# Reading the interface between a nanobody and RimM

The starting design is a nanobody modelled against the 16S rRNA-processing protein RimM from Gammaproteobacteria.

Target sequence: MSEDEFYWRELFGMQVVTTNGYDLGVVTDMMETGSNDVLVVKANLKDAFGQKERLIPFLEEQVIKVVDRQAQRIEVDWDPAF

Starting nanobody: EVQLVESGGGLVQPGGSLRLSCAASGRTVSELTMAWFRQAPGQEREFVAGIFAGHDVTLYADSVRGRFTNSRDNSKNTLYLQMNSLRAEDTAVYYCAAGENIGGAGFGNKNAYTYWGQGTLVTVSS

Co-folded model of the target and the binder:
Amino acid sequence: MSEDEFYWRELFGMQVVTTNGYDLGVVTDMMETGSNDVLVVKANLKDAFGQKERLIPFLEEQVIKVVDRQAQRIEVDWDPAF
Amino acid sequence: EVQLVESGGGLVQPGGSLRLSCAASGRTVSELTMAWFRQAPGQEREFVAGIFAGHDVTLYADSVRGRFTNSRDNSKNTLYLQMNSLRAEDTAVYYCAAGENIGGAGFGNKNAYTYWGQGTLVTVSS
Repeated sequence: MSEDEFYWRELFGMQVVTTNGYDLGVVTDMMETGSNDVLVVKANLKDAFGQKERLIPFLEEQVIKVVDRQAQRIEVDWDPAF
Repeated sequence: EVQLVESGGGLVQPGGSLRLSCAASGRTVSELTMAWFRQAPGQEREFVAGIFAGHDVTLYADSVRGRFTNSRDNSKNTLYLQMNSLRAEDTAVYYCAAGENIGGAGFGNKNAYTYWGQGTLVTVSS
């Protein structure tokens, strides 16, 4: 079992917000793609951009800015319309 | 100094295919976030497809998903855009763009990109 797989389970249920404060929703899963991992983020019911789900590549520094385990929140550099 | 040169544009019938190339010099293509933008007459330059620096992660505009494929060939220092099932609304000048330190919010934003090619014209007409 990899330490990354254990770490990913800790992310489930965390709130995901953009660096400007937009609430993208809650992590419900992680997906492996051959070269990177993807957060599956279930959008809020009345999402302002009409999204039901967002797939956010787990690219540390470029996209994933902060993972705050105490606050149960992930801060991402992301466009909500994407 | 980074320079980008697009090629492969042309005239094609609806339903046809074209492959665009963006040859880079001055930097390796894998060190930069790179994207294709397009501009139709009277419109603003809009995002088509991009690939994050150092990764094989490509994102597409909804209007081209499933028809266009973006890829990078590091051995030739070139970014490609394979365009299939072309439609009249794909007619535009296509630009290759590159930048440093581009995150997810800037990925589809033309103003986040520092380096630009001169563009290659794609015309889809019967």

Numbering is sequential along each chain, not an antibody scheme. The nanobody's CDR2 lies across target P57, L59, Q62 and V63. Its CDR3 backbone hydrogen-bonds to target D77, while its F47, L59 and F107 gather around target F82.

All structures and binding outcomes here are computed predictions, and none has been measured. Each mutant is compared with the parent sequence, the best design so far. Residues belong to the nanobody unless marked as the target's.

## 1. What do A53R, I102N, G103R and F107T do together?

A53's backbone hydrogen-bonds to target Q62, which I102 and G103 graze, and F107 rests on target F82. The mutant is predicted to be very harmful. No reliable pose emerges, and losing the aromatic contact is only one possible cause.

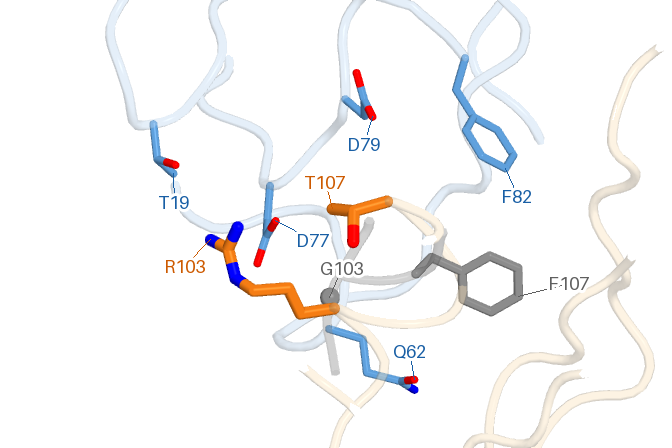
G103R and F107T overlaid on the parent's pose near target Q62, D77 and F82, with old side chains gray, new ones orange and target residues blue. Only one of the repeated predictions is pictured each time, with dashes for its possible hydrogen bonds; a bond that most other predictions lack is treated as absent in the text.

## 2. How does CDR3 take I102V, A105T, G106S and G108L?

A105 hydrogen-bonds to target D77 through its backbone and lies against target W78; the other three make only glancing contacts. This set is predicted to be strongly harmful. Placement becomes uncertain, perhaps because three small residues grow at once.

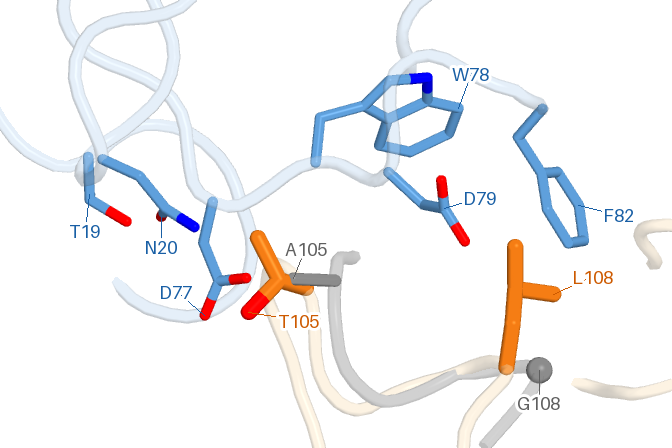
A105T and G108L overlaid on the parent's pose near target D77, W78 and F82.

## 3. What follows from L59R with G103N?

L59, in CDR2, sits against target W78 and F82, while G103 brushes target Q62 and D77. The pair is predicted to be very harmful. No dependable complex forms; a charge may suit that aromatic patch poorly.

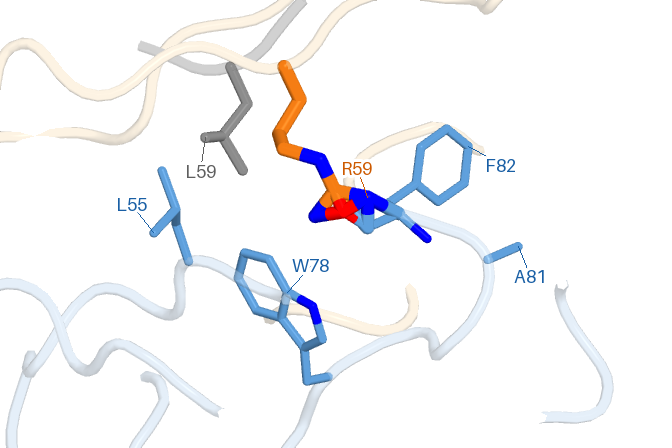
L59R near target L55, W78 and F82.

## 4. What about L59F, G104H, A105E and G106R?

L59 contacts the target's aromatic pair, G104 and A105 hydrogen-bond to target D77, and G106 skims it. The combination is predicted to be severely harmful, with no credible pose. Crowding, or repulsion between E105 and target D77, could contribute.

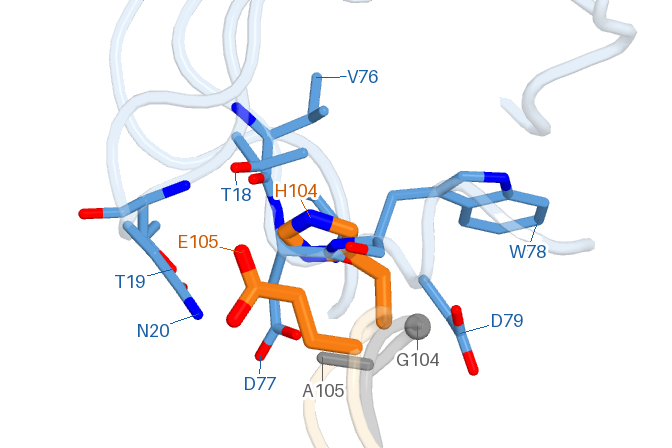
G104H and A105E overlaid on the parent's pose near target V63, D77 and W78.

## 5. How do V57Y and F107W fare?

V57, in CDR2, lies on target N36, P57 and L59, and F107 meets target F82. These substitutions are predicted to be very harmful. The binding mode is unresolved, and either larger side chain might fit badly.

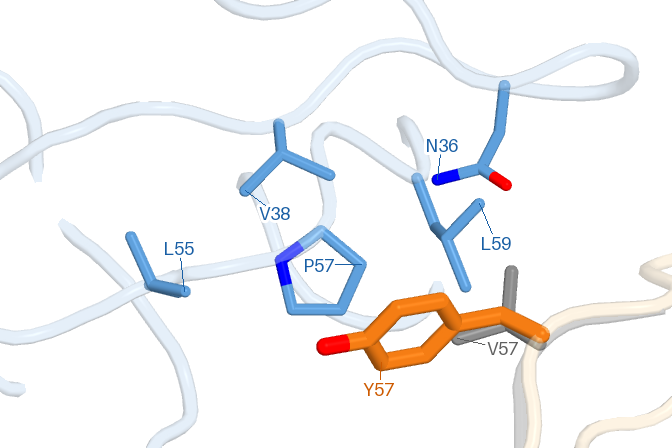
V57Y overlaid on the parent's pose near target N36, P57 and L59.

## 6. What happens with H55S and G103N?

H55, in CDR2, leans on target L59 and hydrogen-bonds to target Q62; G103 has only light contacts. The mutant is predicted to be helpful and becomes the parent sequence.

S55 just grazes the target, while N103 settles against target D77. G104's backbone-to-backbone hydrogen bond moves from target D77 to Q62, F52 and L59 gain target P57, and A53's hydrogen bond and L59's contact with target F82 disappear. The loops seem to reseat, though neither substitution can be credited alone.

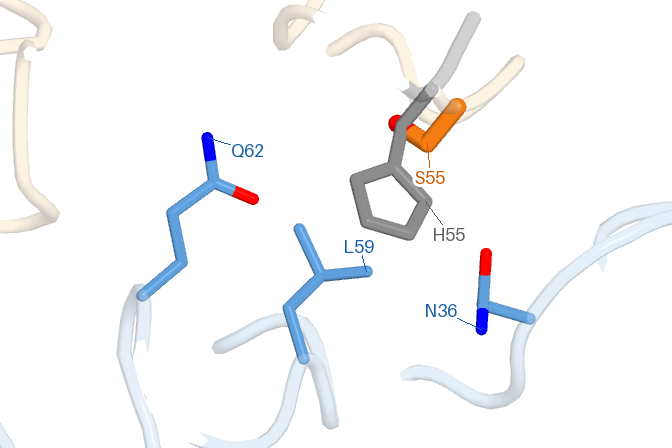
H55S near target N36, L59 and Q62.

## 7. What is the effect of V57D?

V57 is the valine that starts out against target N36, P57 and L59. Aspartate is predicted to be very harmful here. No trustworthy pose remains, plausibly because a carboxylate is costly to bury against proline and leucine.

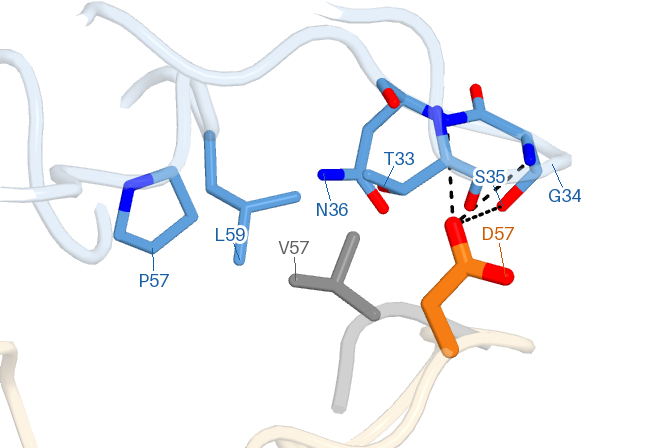
V57D near target N36, P57 and L59.

## 8. How do F52Y and D56P affect CDR2?

F52 covers target P57, L59, Q62 and V63, while D56 lightly touches target S35. The pair is predicted to be strongly harmful. The nanobody cannot be placed reliably; a buried hydroxyl or a proline-constrained backbone could be responsible.

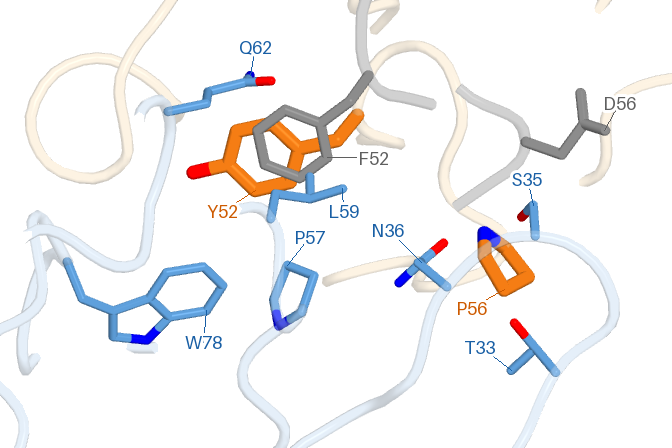
F52Y and D56P near target S35, P57, L59 and Q62.

## 9. What comes of G54N, N103P, A105S and T114D?

N103 and A105 both contact target D77, and A105 also meets target W78. G54 and T114 have no consistent partner. This mutant is predicted to be helpful and is carried forward as the parent sequence.

S105 keeps alanine's contacts and adds a side-chain hydrogen bond to target D77. P103 only brushes the target but may stiffen CDR3, and N54 and D114 remain without steady contacts. F52 gains target W78, I102's backbone bonds to target Q62, and V57 loses target L59. The hydroxyl is a plausible contributor, but is not tested alone.

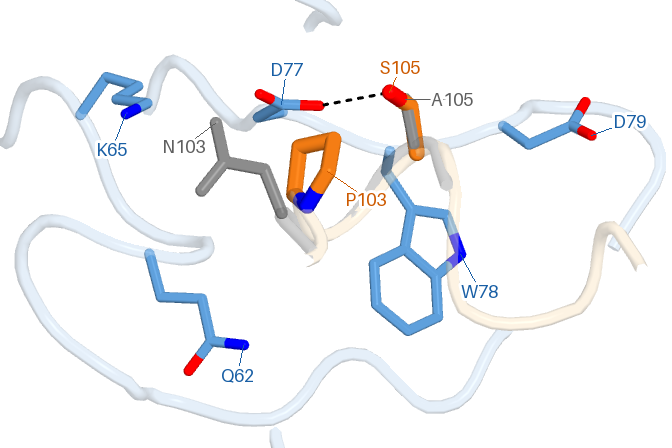
A105S and N103P near target Q62, D77 and W78.

## 10. What do D56E, I102S, S105G and G108F do?

D56, I102 and S105 now hydrogen-bond to target S35, Q62 and D77 respectively, and G108 skims target F82. The set is predicted to be very harmful. It yields no convincing pose; removing S105's hydroxyl is one suspect among several.

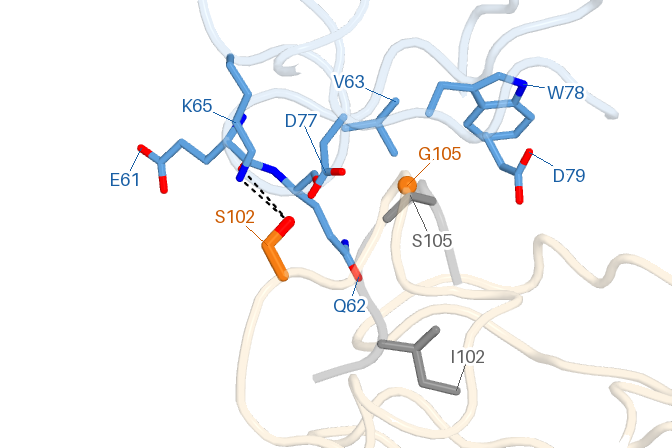
S105G and I102S near target Q62, D77 and W78.

## 11. What does L59F do alone?

L59 nestles among target P57, W78 and F82. Phenylalanine is predicted to be strongly harmful. It keeps those partners and adds target L55, but V57 loses target N36 and P57 and meets T33 instead. The ring may push CDR2 out of position, so extra contacts need not mean a better fit.

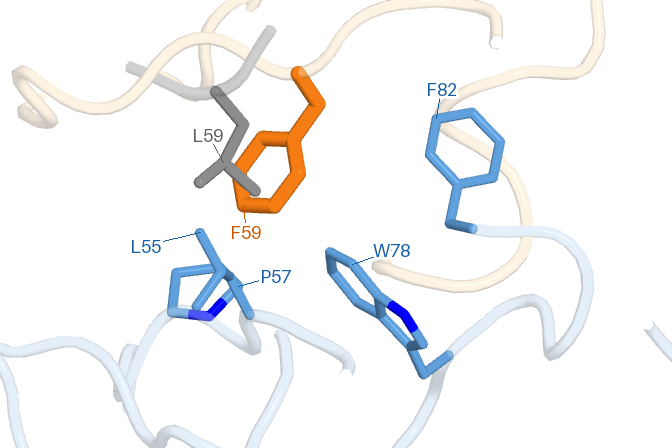
L59F near target L55, P57, W78 and F82.

## 12. How does I102M compare?

I102 hydrogen-bonds to target Q62 through its backbone. The substitution is predicted to be harmless, with no clear gain, so the parent sequence stays. Methionine keeps the bond, as expected for an interaction that uses no side-chain atoms from this position.

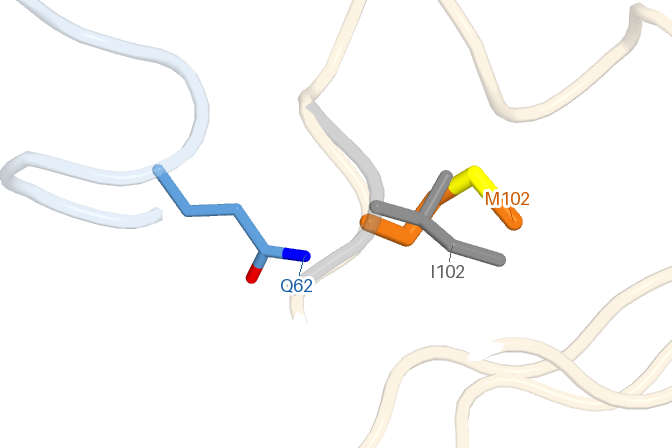
I102M beside target Q62.

## 13. What about F52L, V57A, L59W and I102T?

F52, V57 and L59 all surround target P57, and I102 bonds to target Q62. Together the substitutions are predicted to be severely harmful. No reliable complex appears, perhaps because shrinking two side chains and enlarging another spoils CDR2's shape.

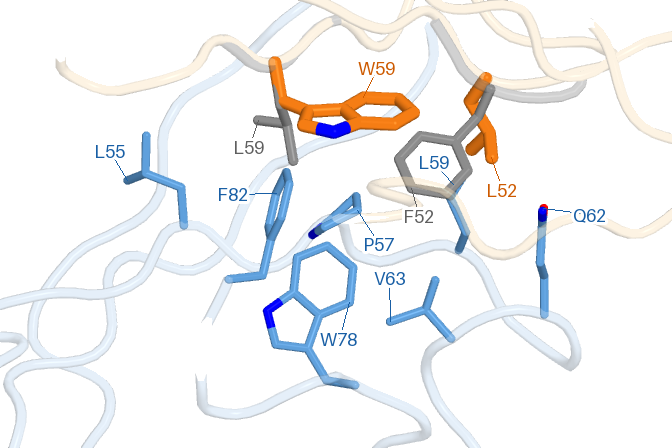
F52L and L59W overlaid on the parent's pose near target P57, W78 and F82.

## 14. How do I102V and G104N fare?

Both original residues hydrogen-bond to target Q62 through their backbones. This mutant is predicted to be very harmful, and its pose is uncertain. Position 104 may lack room for a side chain, though valine could also contribute.

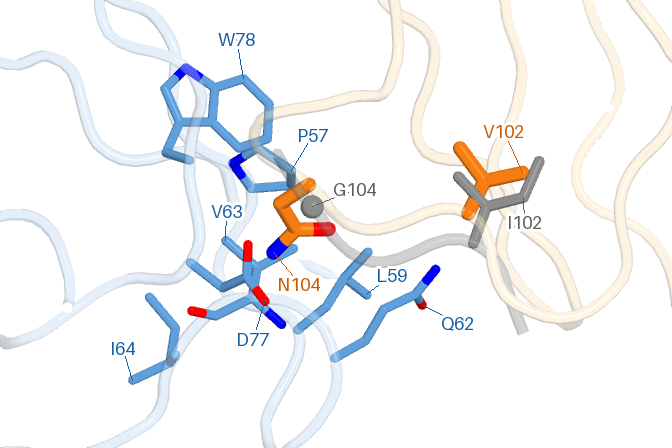
G104N and I102V overlaid on the parent's pose near target Q62, V63 and D77.

## 15. What does F107W do by itself?

F107, in CDR3, rests against target F82. Tryptophan is predicted to be very harmful. No dependable pose survives, which suggests that size and shape matter here as well as aromatic character.

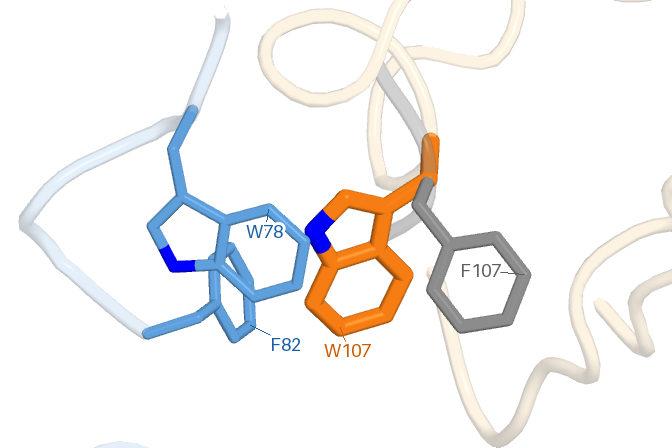
F107W near target W78 and F82.

## 16. What is the effect of G104H alone?

G104 pairs its backbone with that of target Q62. Histidine is predicted to be strongly harmful, leaving no credible pose. Every mutant replacing this glycine fares badly, consistent with a tight space or a backbone shape that favors glycine.

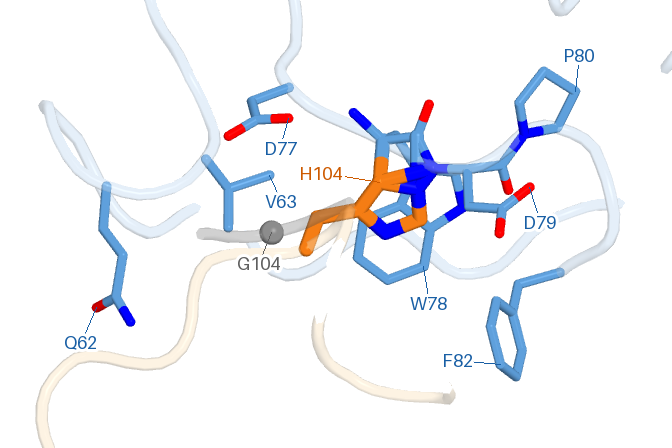
G104H near target Q62, V63, D77 and W78.

## 17. What follows from D56T?

D56 hydrogen-bonds to target S35. The substitution is predicted to be harmful. Yet T56 bonds to both target T33 and S35, so the contacts do not explain the decline.

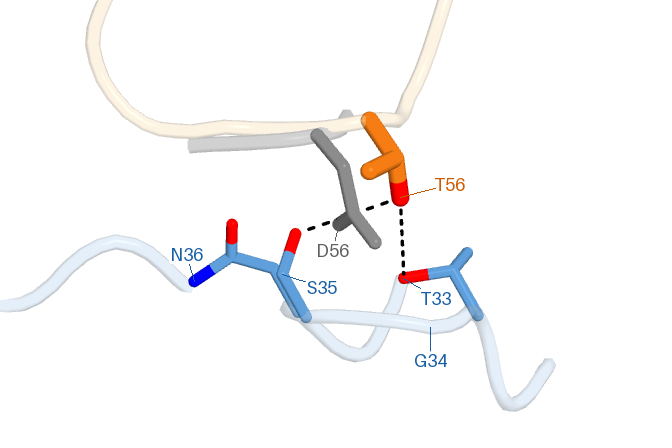
D56T near target T33, S35 and N36.

## 18. How does CDR3 take G108I?

G108 only just reaches target F82. Isoleucine is predicted to be helpful, and this mutant becomes the parent sequence. I108 lies against target D79 and F82, probably covering surface that glycine leaves open. Leucine and phenylalanine appear here only alongside other substitutions, so their own effects are unknown.

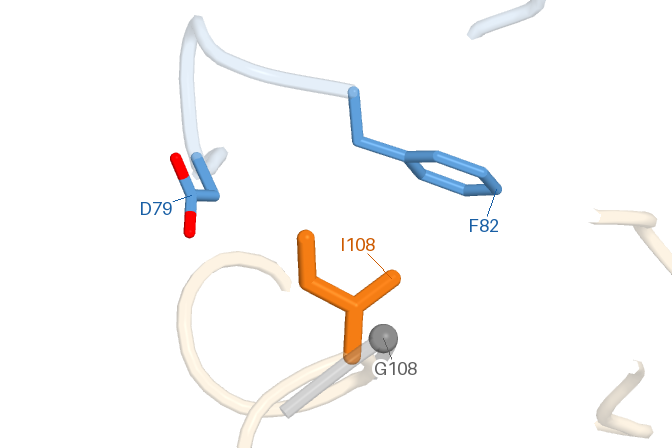
G108I near target D79 and F82.

## What the predictions favor

The best design overall carries G54N, H55S, G103P, A105S, G108I and T114D. It is predicted to be a large improvement on the start, with moderate confidence in its modelled interface.

Final nanobody: EVQLVESGGGLVQPGGSLRLSCAASGRTVSELTMAWFRQAPGQEREFVAGIFANSDVTLYADSVRGRFTNSRDNSKNTLYLQMNSLRAEDTAVYYCAAGENIPGSGFINKNAYDYWGQGTLVTVSS

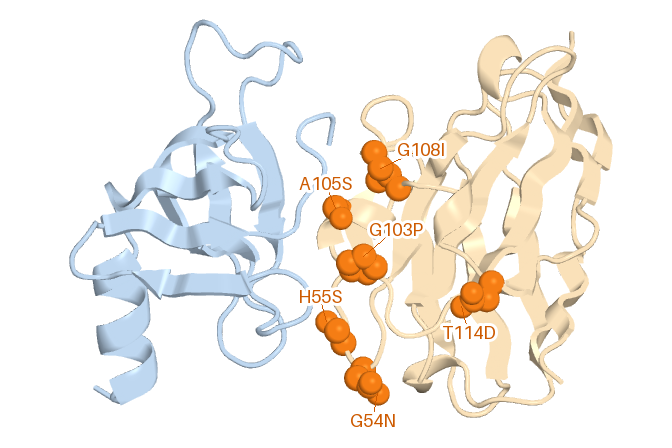
The final complex, with the target pale blue, the nanobody pale orange and side chains that differ from the start as orange spheres.

The predictions favor closely fitted nonpolar side chains over target P57, W78 and F82. F52, V57 and L59 enclose the target proline, while F47, L59, F107 and I108 surround the target phenylalanine.

They also favor CDR3 hydrogen bonds to target Q62 and D77. Position 104 appears to need glycine, position 102 accepts isoleucine or methionine, and a small serine at 105 can reach target D77 with both backbone and hydroxyl. Near target S35, aspartate at 56 is preferred to threonine.

The clearest things to avoid, each predicted to be very harmful alone, are aspartate at 57, phenylalanine at 59, histidine at 104 and tryptophan at 107. Added bulk is favored at 108, where isoleucine turns a glancing touch into close contact.